Q: How does a binder grip a site where greasy side chains lie among charged ones, and backbone groups need hydrogen-bond partners once water is displaced? That is the problem posed by large ribosomal subunit protein bL21 from Clostridium perfringens.

The target sequence is: MYAVLTTGGKQYRVQEGDVLFVEKLNAEVDSTVELTEVLAVAKDGEIKVGAPVVEGAKVVAKVLAQGKAKKVVVFKYKRKKDYRRKNGHRQPYTKIVIEKIEA

The starting minibinder, of 82 residues, is: GLFVIEVRPSDYSRKYEEINRRLNKALKSGKYDFILLMLFDPETGRYPGANLFIIRNFEIVGAESYRNLTIEEAKRIIRKYQ

Folding the sequences together gives this model.
């Protein structure tokens, strides 16, 4: 069983138990969020496809962390004069675990 | 290849099971790299929603979701993925 969802303008394929990094969600760590923009659900060898969303479908996730991404290569060779690289390589994200796909 | 279904909102609600059966057949056929489902609203002359699904190994591996497309924007998407 998997779902395809959109959040923060980006699309993700997810299964229950997946840990993933999504566009920042305004939610506290350890809280539960419901992601309702579900574009498709695959279950028992069949898909349900939304137009644009599958009505009544949702993905329940728990927020594990709020953070900012780092570019490992640039981080290892820090340069004081290159503020653009440091600032341009950190994107806000929310780390979540998928607890349940309801469809 | 690209499998396209264009429907009106009223047809989607009324024929949901048939449309999904056709989409499942297209997915299971192994013939298509992309499936595009578009809603067309004749009252506005626009597509309020469209979902492009990326197919690999008989599964959806990715998607692009579009909202409120013009006819020309929809044509560009079709050309891009055909």

A: It has to match both shape and polarity. All structures and outcomes here are computational estimates, and none has been measured.

Q: Binder Ile60 lies against target Tyr2, Val4 and Ile47, and its backbone hydrogen-bonds to Tyr2 and Arg13. What does I60R do?

A: The design comes out far behind the start in the prediction, with no reliable placement on the target. A charged side chain probably suits this nonpolar patch poorly. The start remains the working design, which changes only when another comes out ahead.

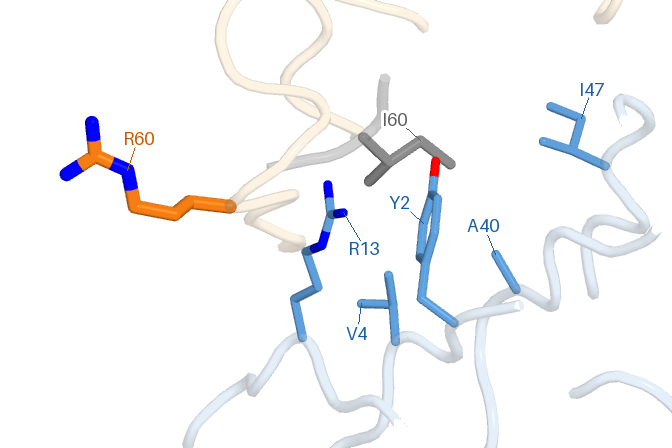
I60R is laid onto the earlier pose, old side chain gray and new orange, with target Tyr2, Val4, Arg13 and Ile47 in blue. Dashes in these pictures mark polar contacts in a single prediction; the text counts only contacts that most of the models share.

Q: And I60Y, offering that patch an aromatic ring?

A: It also falls far behind. Its pose is uncertain, but the ring may be too bulky for the space isoleucine fills.

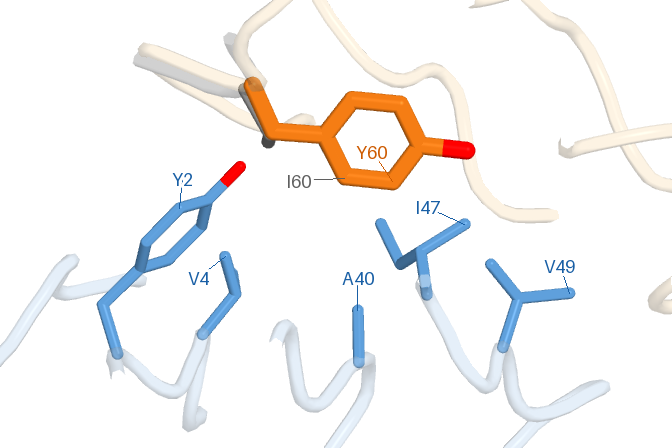
I60Y is shown with target Tyr2, Val4 and Ile47.

Q: Binder Leu39, on a strand, touches target Ala51. What about L39V?

A: This comes out ahead and becomes the working design. Valine keeps the contact, and binder Leu37 now reaches target Val49. A shorter side chain well suited to strands may let the surfaces settle together.

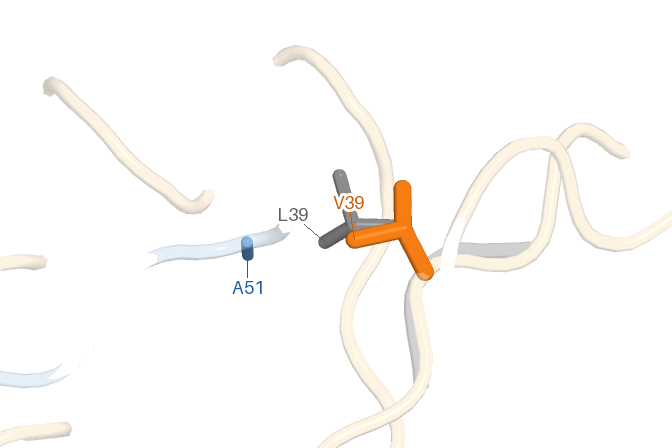
L39V is shown beside target Ala51.

Q: Binder Ala63 rests against target Gln11. How does A63S fare?

A: It lands far behind. Serine only grazes target Val4, Gln11 and Leu39, while binder Leu37 and Ser65 lose packing contacts. The hydroxyl may be shielded from water without finding a partner.

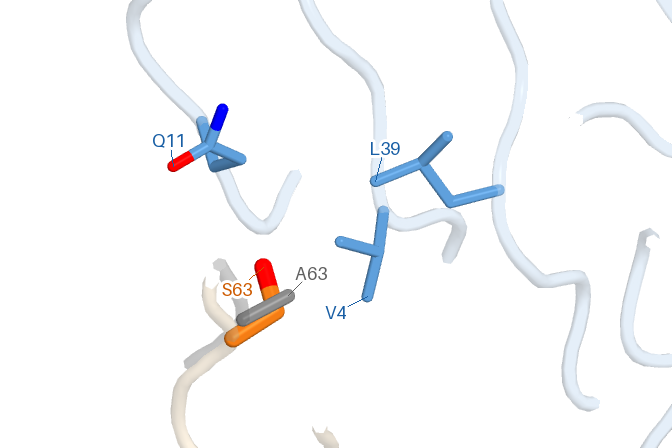
A63S is shown with target Val4, Gln11 and Leu39.

Q: Binder Asn51 touches target Leu39 and hydrogen-bonds to the backbone of Gly50 and Pro52. What follows from N51F?

A: The prediction puts it far behind. The ring meets target Leu39 and Pro52 but cannot make those bonds, and binder Leu37 and Val39 lose hold of target Ala51. Contacts gained elsewhere apparently cannot compensate.

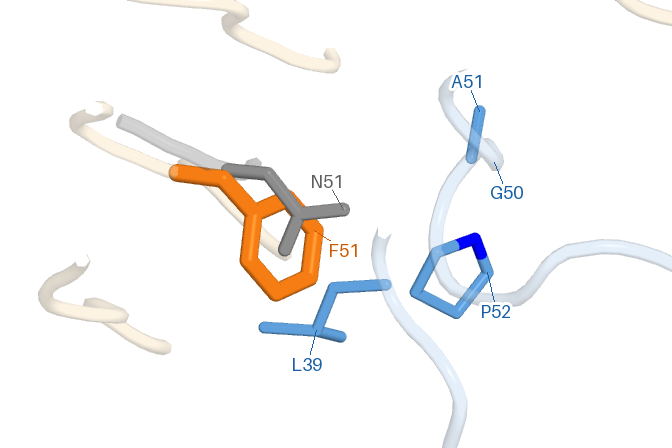
N51F is shown with target Leu39, Gly50, Ala51 and Pro52.

Q: What if I60W replaces the isoleucine lying against target Tyr2 and Val4?

A: The design trails by a wide margin and has no dependable pose. Tryptophan is probably too large here.

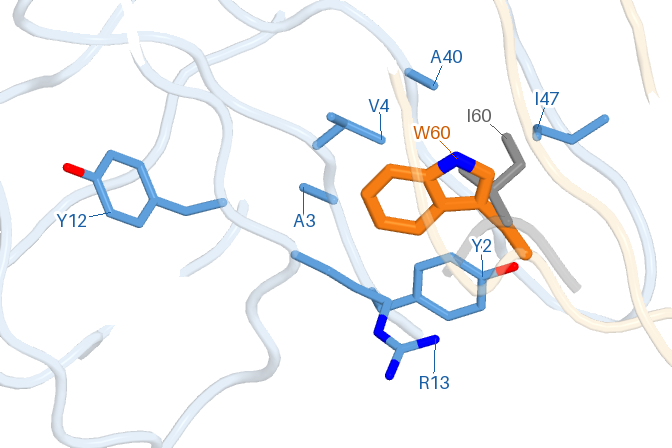
I60W is shown among target Tyr2, Val4, Arg13 and Ile47.

Q: Binder Ser65 sits against target Leu39. How about S65K?

A: It comes out behind. Lysine forms a salt bridge with target Glu37 but gives up Leu39. An exposed charge pair may be worth little, since water competes for both partners.

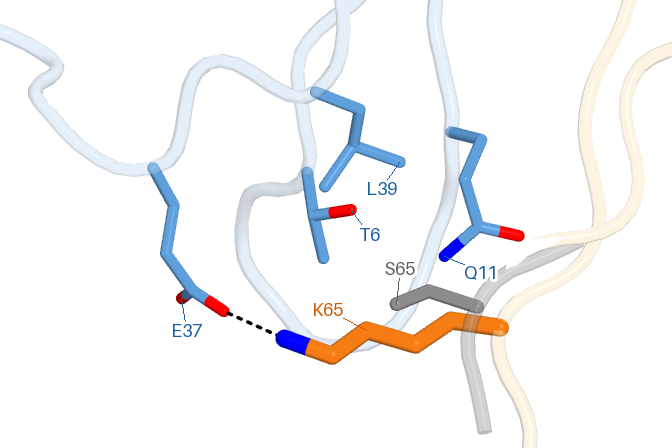
S65K is shown with target Gln11, Glu37 and Leu39.

Q: On the binder's first helix, Asn24 touches target Glu46 and Ile47 and hydrogen-bonds to the Ile47 backbone. What does N24R do?

A: It drops far behind. Arginine touches both residues and takes over the Glu46 salt bridge from binder Lys28, but the bond to Ile47 disappears, which is the likely cost.

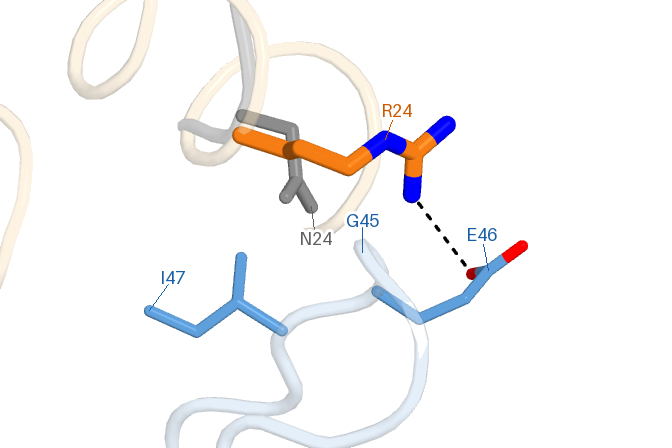
N24R is shown with target Gly45, Glu46 and Ile47.

Q: Binder Gly49 has no lasting contact with the target. What happens with G49A?

A: The design moves ahead, and the edit is carried forward. The new methyl group meets target Pro52 and may also steady the binder's strand, apparently outweighing packing lost at binder Leu37 and Ser65.

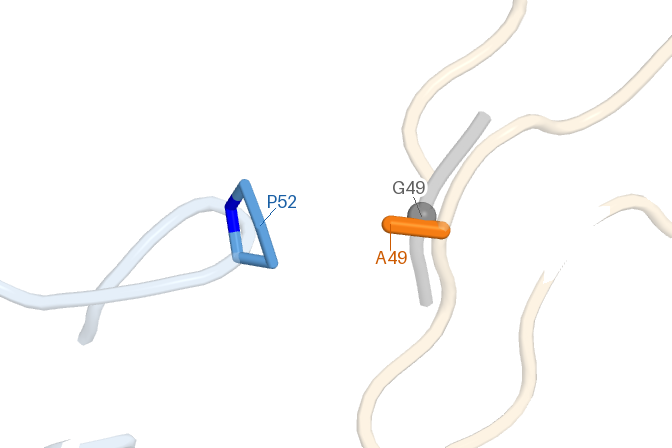
G49A is shown beside target Pro52.

Q: Binder Tyr16 skims target Lys48, Val49 and Val54, while binder Ala63 meets target Gln11. What about Y16W/A63M?

A: The pair finishes far behind, without a trustworthy pose. Either larger side chain could crowd the interface, and their effects cannot be separated.

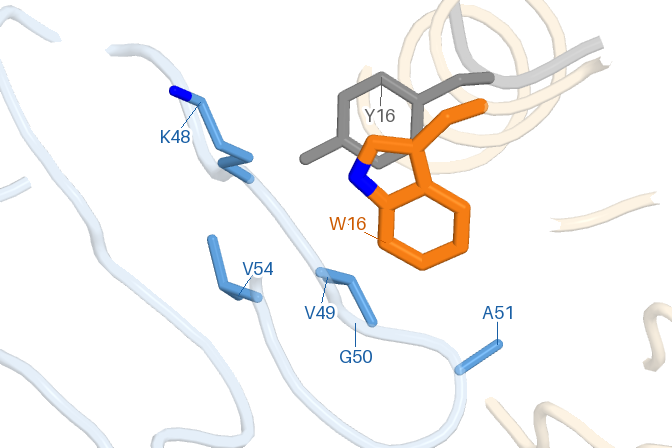
Y16W is shown with target Lys48, Val49 and Val54.

Q: With binder Ala49 in place, Ile60 touches target Tyr2, Val4 and Ile47. How does I60W do here?

A: Again it comes out far behind and cannot be placed reliably, consistent with limited room at this position.

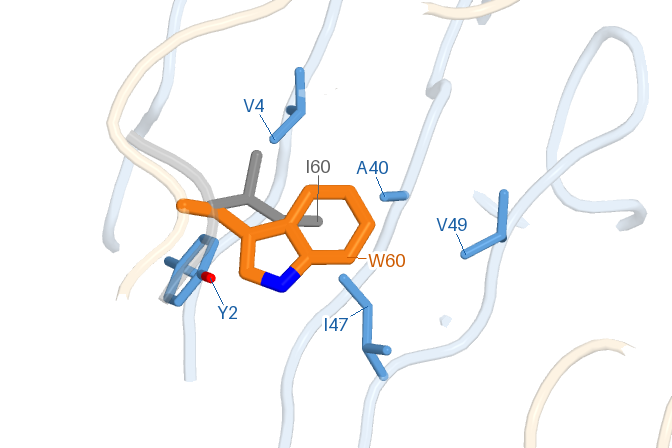
I60W is shown with target Tyr2, Val4, Ala40 and Ile47.

Q: Binder Asn24 bonds to the backbone of target Ile47, and binder Leu37 touches target Ala51. What comes of N24Y/L37Y?

A: This design is far behind too. Tyr24 lies along target Gly45 to Ile47 and Tyr37 along Val49 to Ala51, but the backbone bond is gone and binder Leu27 loses target Ile47. The missing bond echoes N24R, though either tyrosine could be responsible.

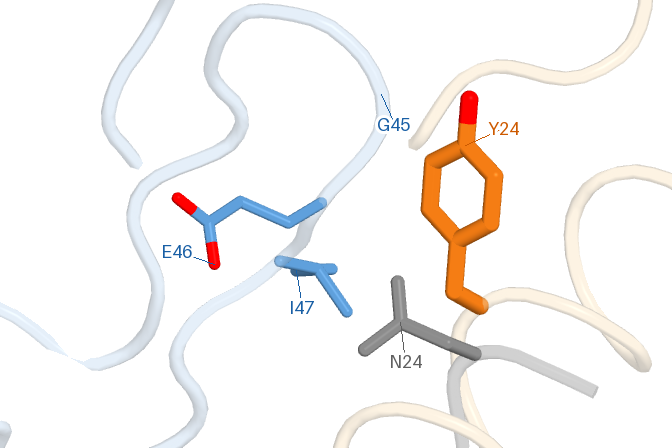
N24Y is shown with target Gly45, Glu46 and Ile47.

Q: Binder Asn51 still bonds to the backbone of target Gly50 and Pro52. What does N51F do alongside binder Ala49?

A: It stays far behind in the prediction. The ring again trades those bonds for contact with target Leu39 and Pro52, and binder Ala49 loses its own contact with that proline. A polar side chain seems to fit better.

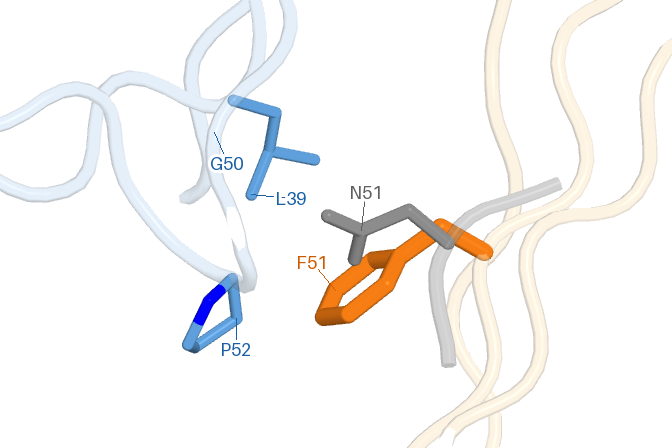
N51F is shown with target Leu39, Gly50 and Pro52.

Q: Binder Leu23 and Leu27 touch target Val49 and Ile47, respectively. And L23I/L27K?

A: It comes out about level, so neither edit is kept. Ile23 reaches both target residues, while Lys27 retains Ile47 and bonds to the target's Gly45 backbone. Binder Glu59 loses its salt bridge to target Arg13, so gains and losses may cancel.

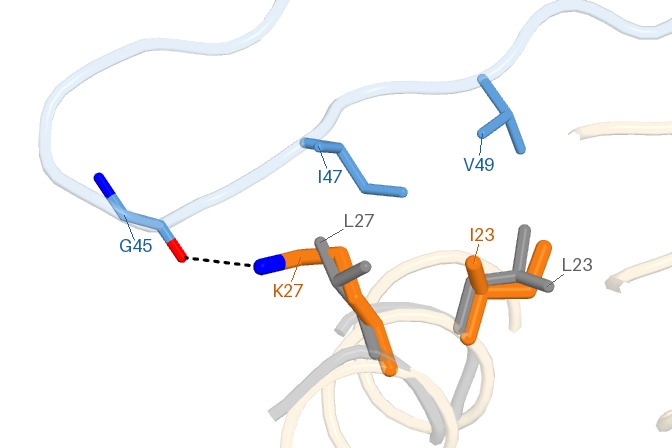
L23I/L27K is shown with target Gly45, Ile47 and Val49.

Q: L23F/K80R changes the same leucine beside target Val49, plus a lysine on the second helix with no regular target contact. How does it compare?

A: It pulls ahead, and both edits join the working design. Phe23 spans target Ile47 and Val49, and binder Leu37 regains Val49, although binder Asn51 loses its bond to target Gly50. Arg80 makes no lasting contact, so better nonpolar coverage by the ring is plausible, but no design isolates it.

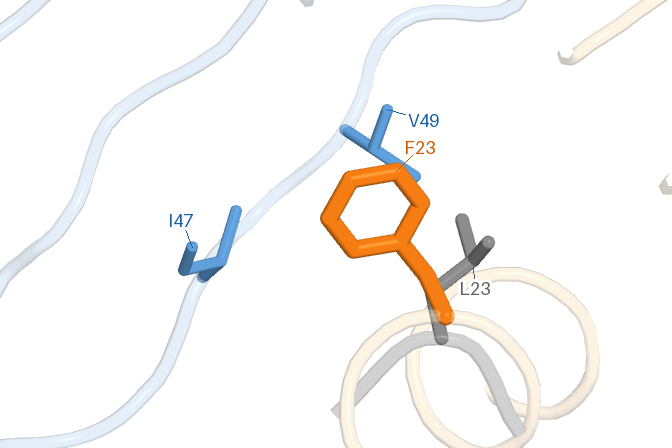
L23F is shown with target Ile47 and Val49.

Q: Binder Val61 only brushes target Arg13. What does V61E change?

A: The prediction hardly moves, and valine stays. Glutamate also just brushes that arginine, while binder Glu59 loses its salt bridge to it. Opposite charge nearby seems insufficient by itself.

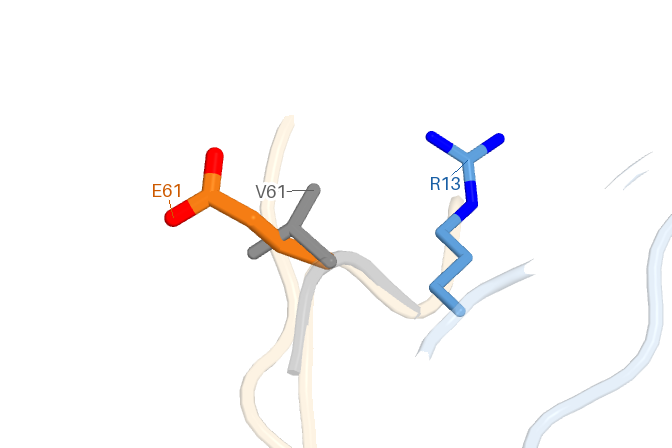
V61E is shown beside target Arg13.

Q: Binder Ala49 leans on target Pro52. What about A49V?

A: The two designs are roughly even, so alanine remains. Valine keeps the proline contact, but binder Tyr12 loses its bond to the backbone of target Val49. The added bulk appears to rearrange contacts without improving them.

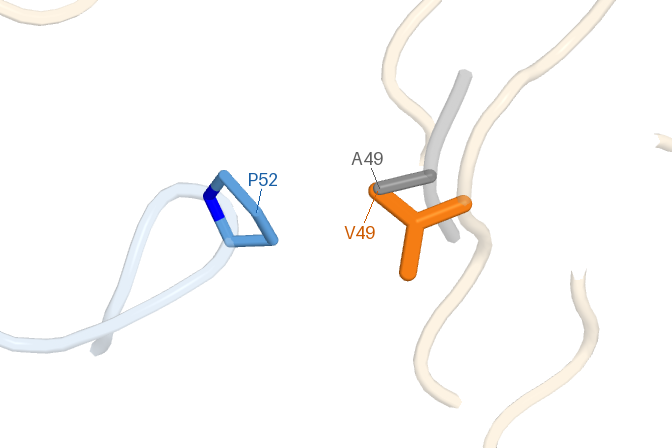
A49V is shown beside target Pro52.

Q: Binder Lys28 forms a salt bridge with target Glu46. How does K28R fare?

A: It is essentially a tie, and lysine is retained. Arginine preserves the bridge and adds a bond to the target's Gly45 backbone, suggesting that either positive residue serves.

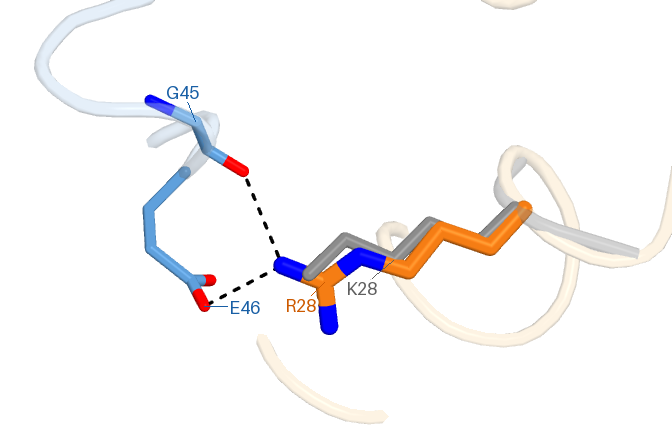
K28R is shown with target Gly45 and Glu46.

Q: Binder Ile19 lightly touches target Val49, and binder Arg67 grazes target Glu37 and Pro52. What does I19L/R67K do?

A: It runs about level and is not carried forward. Leu19 sits more firmly against target Val49, and Lys67 only skims Glu37. Binder Tyr12 loses its bond to the target backbone, perhaps offsetting the gain.

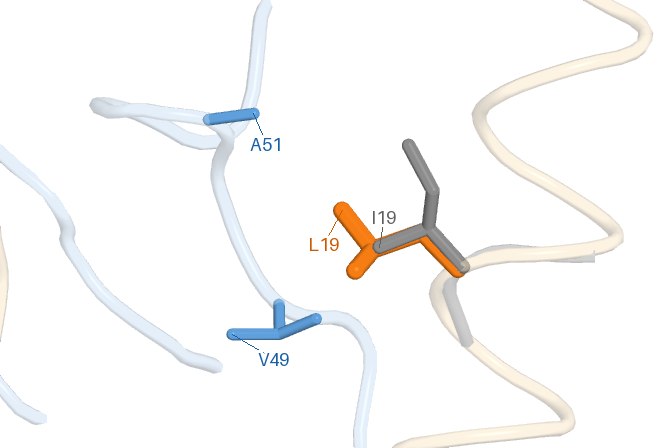
I19L is shown with target Val49 and Ala51.

Q: Which design is best overall?

A: The one carrying L23F/L39V/G49A/K80R, which comes out far ahead of the start and has a confidently predicted interface.

Its sequence is: GLFVIEVRPSDYSRKYEEINRRFNKALKSGKYDFILLMVFDPETGRYPAANLFIIRNFEIVGAESYRNLTIEEAKRIIRRYQ

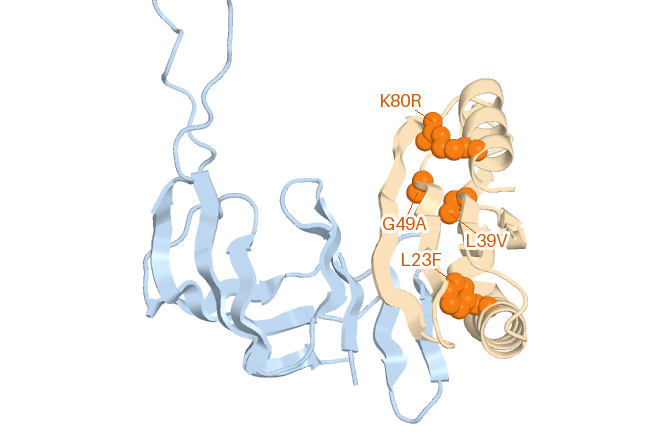
The whole final complex is shown with the target pale blue, the binder pale orange and side chains that differ from the start as orange spheres.

Q: So what does this target want from a binder?

A: The predictions favor closely fitted nonpolar side chains. Binder Phe23, Leu27, Leu37 and Phe53 cover target Ile47 and Val49, while binder Ile60 fits against target Tyr2, Val4 and Ile47. Compact residues suit the binder elsewhere: valine at 39, alanine or valine at 49, and alanine at 63.

They also favor hydrogen bonds to the target's backbone, made by binder Tyr12, Asn20, Asn24 and Asn51, with lysine or arginine at 28 facing target Glu46. They weigh against arginine or large aromatic rings at binder position 60, serine at 63, lysine at 65, and giving up the backbone bonds of Asn24 or Asn51 for a bigger side chain.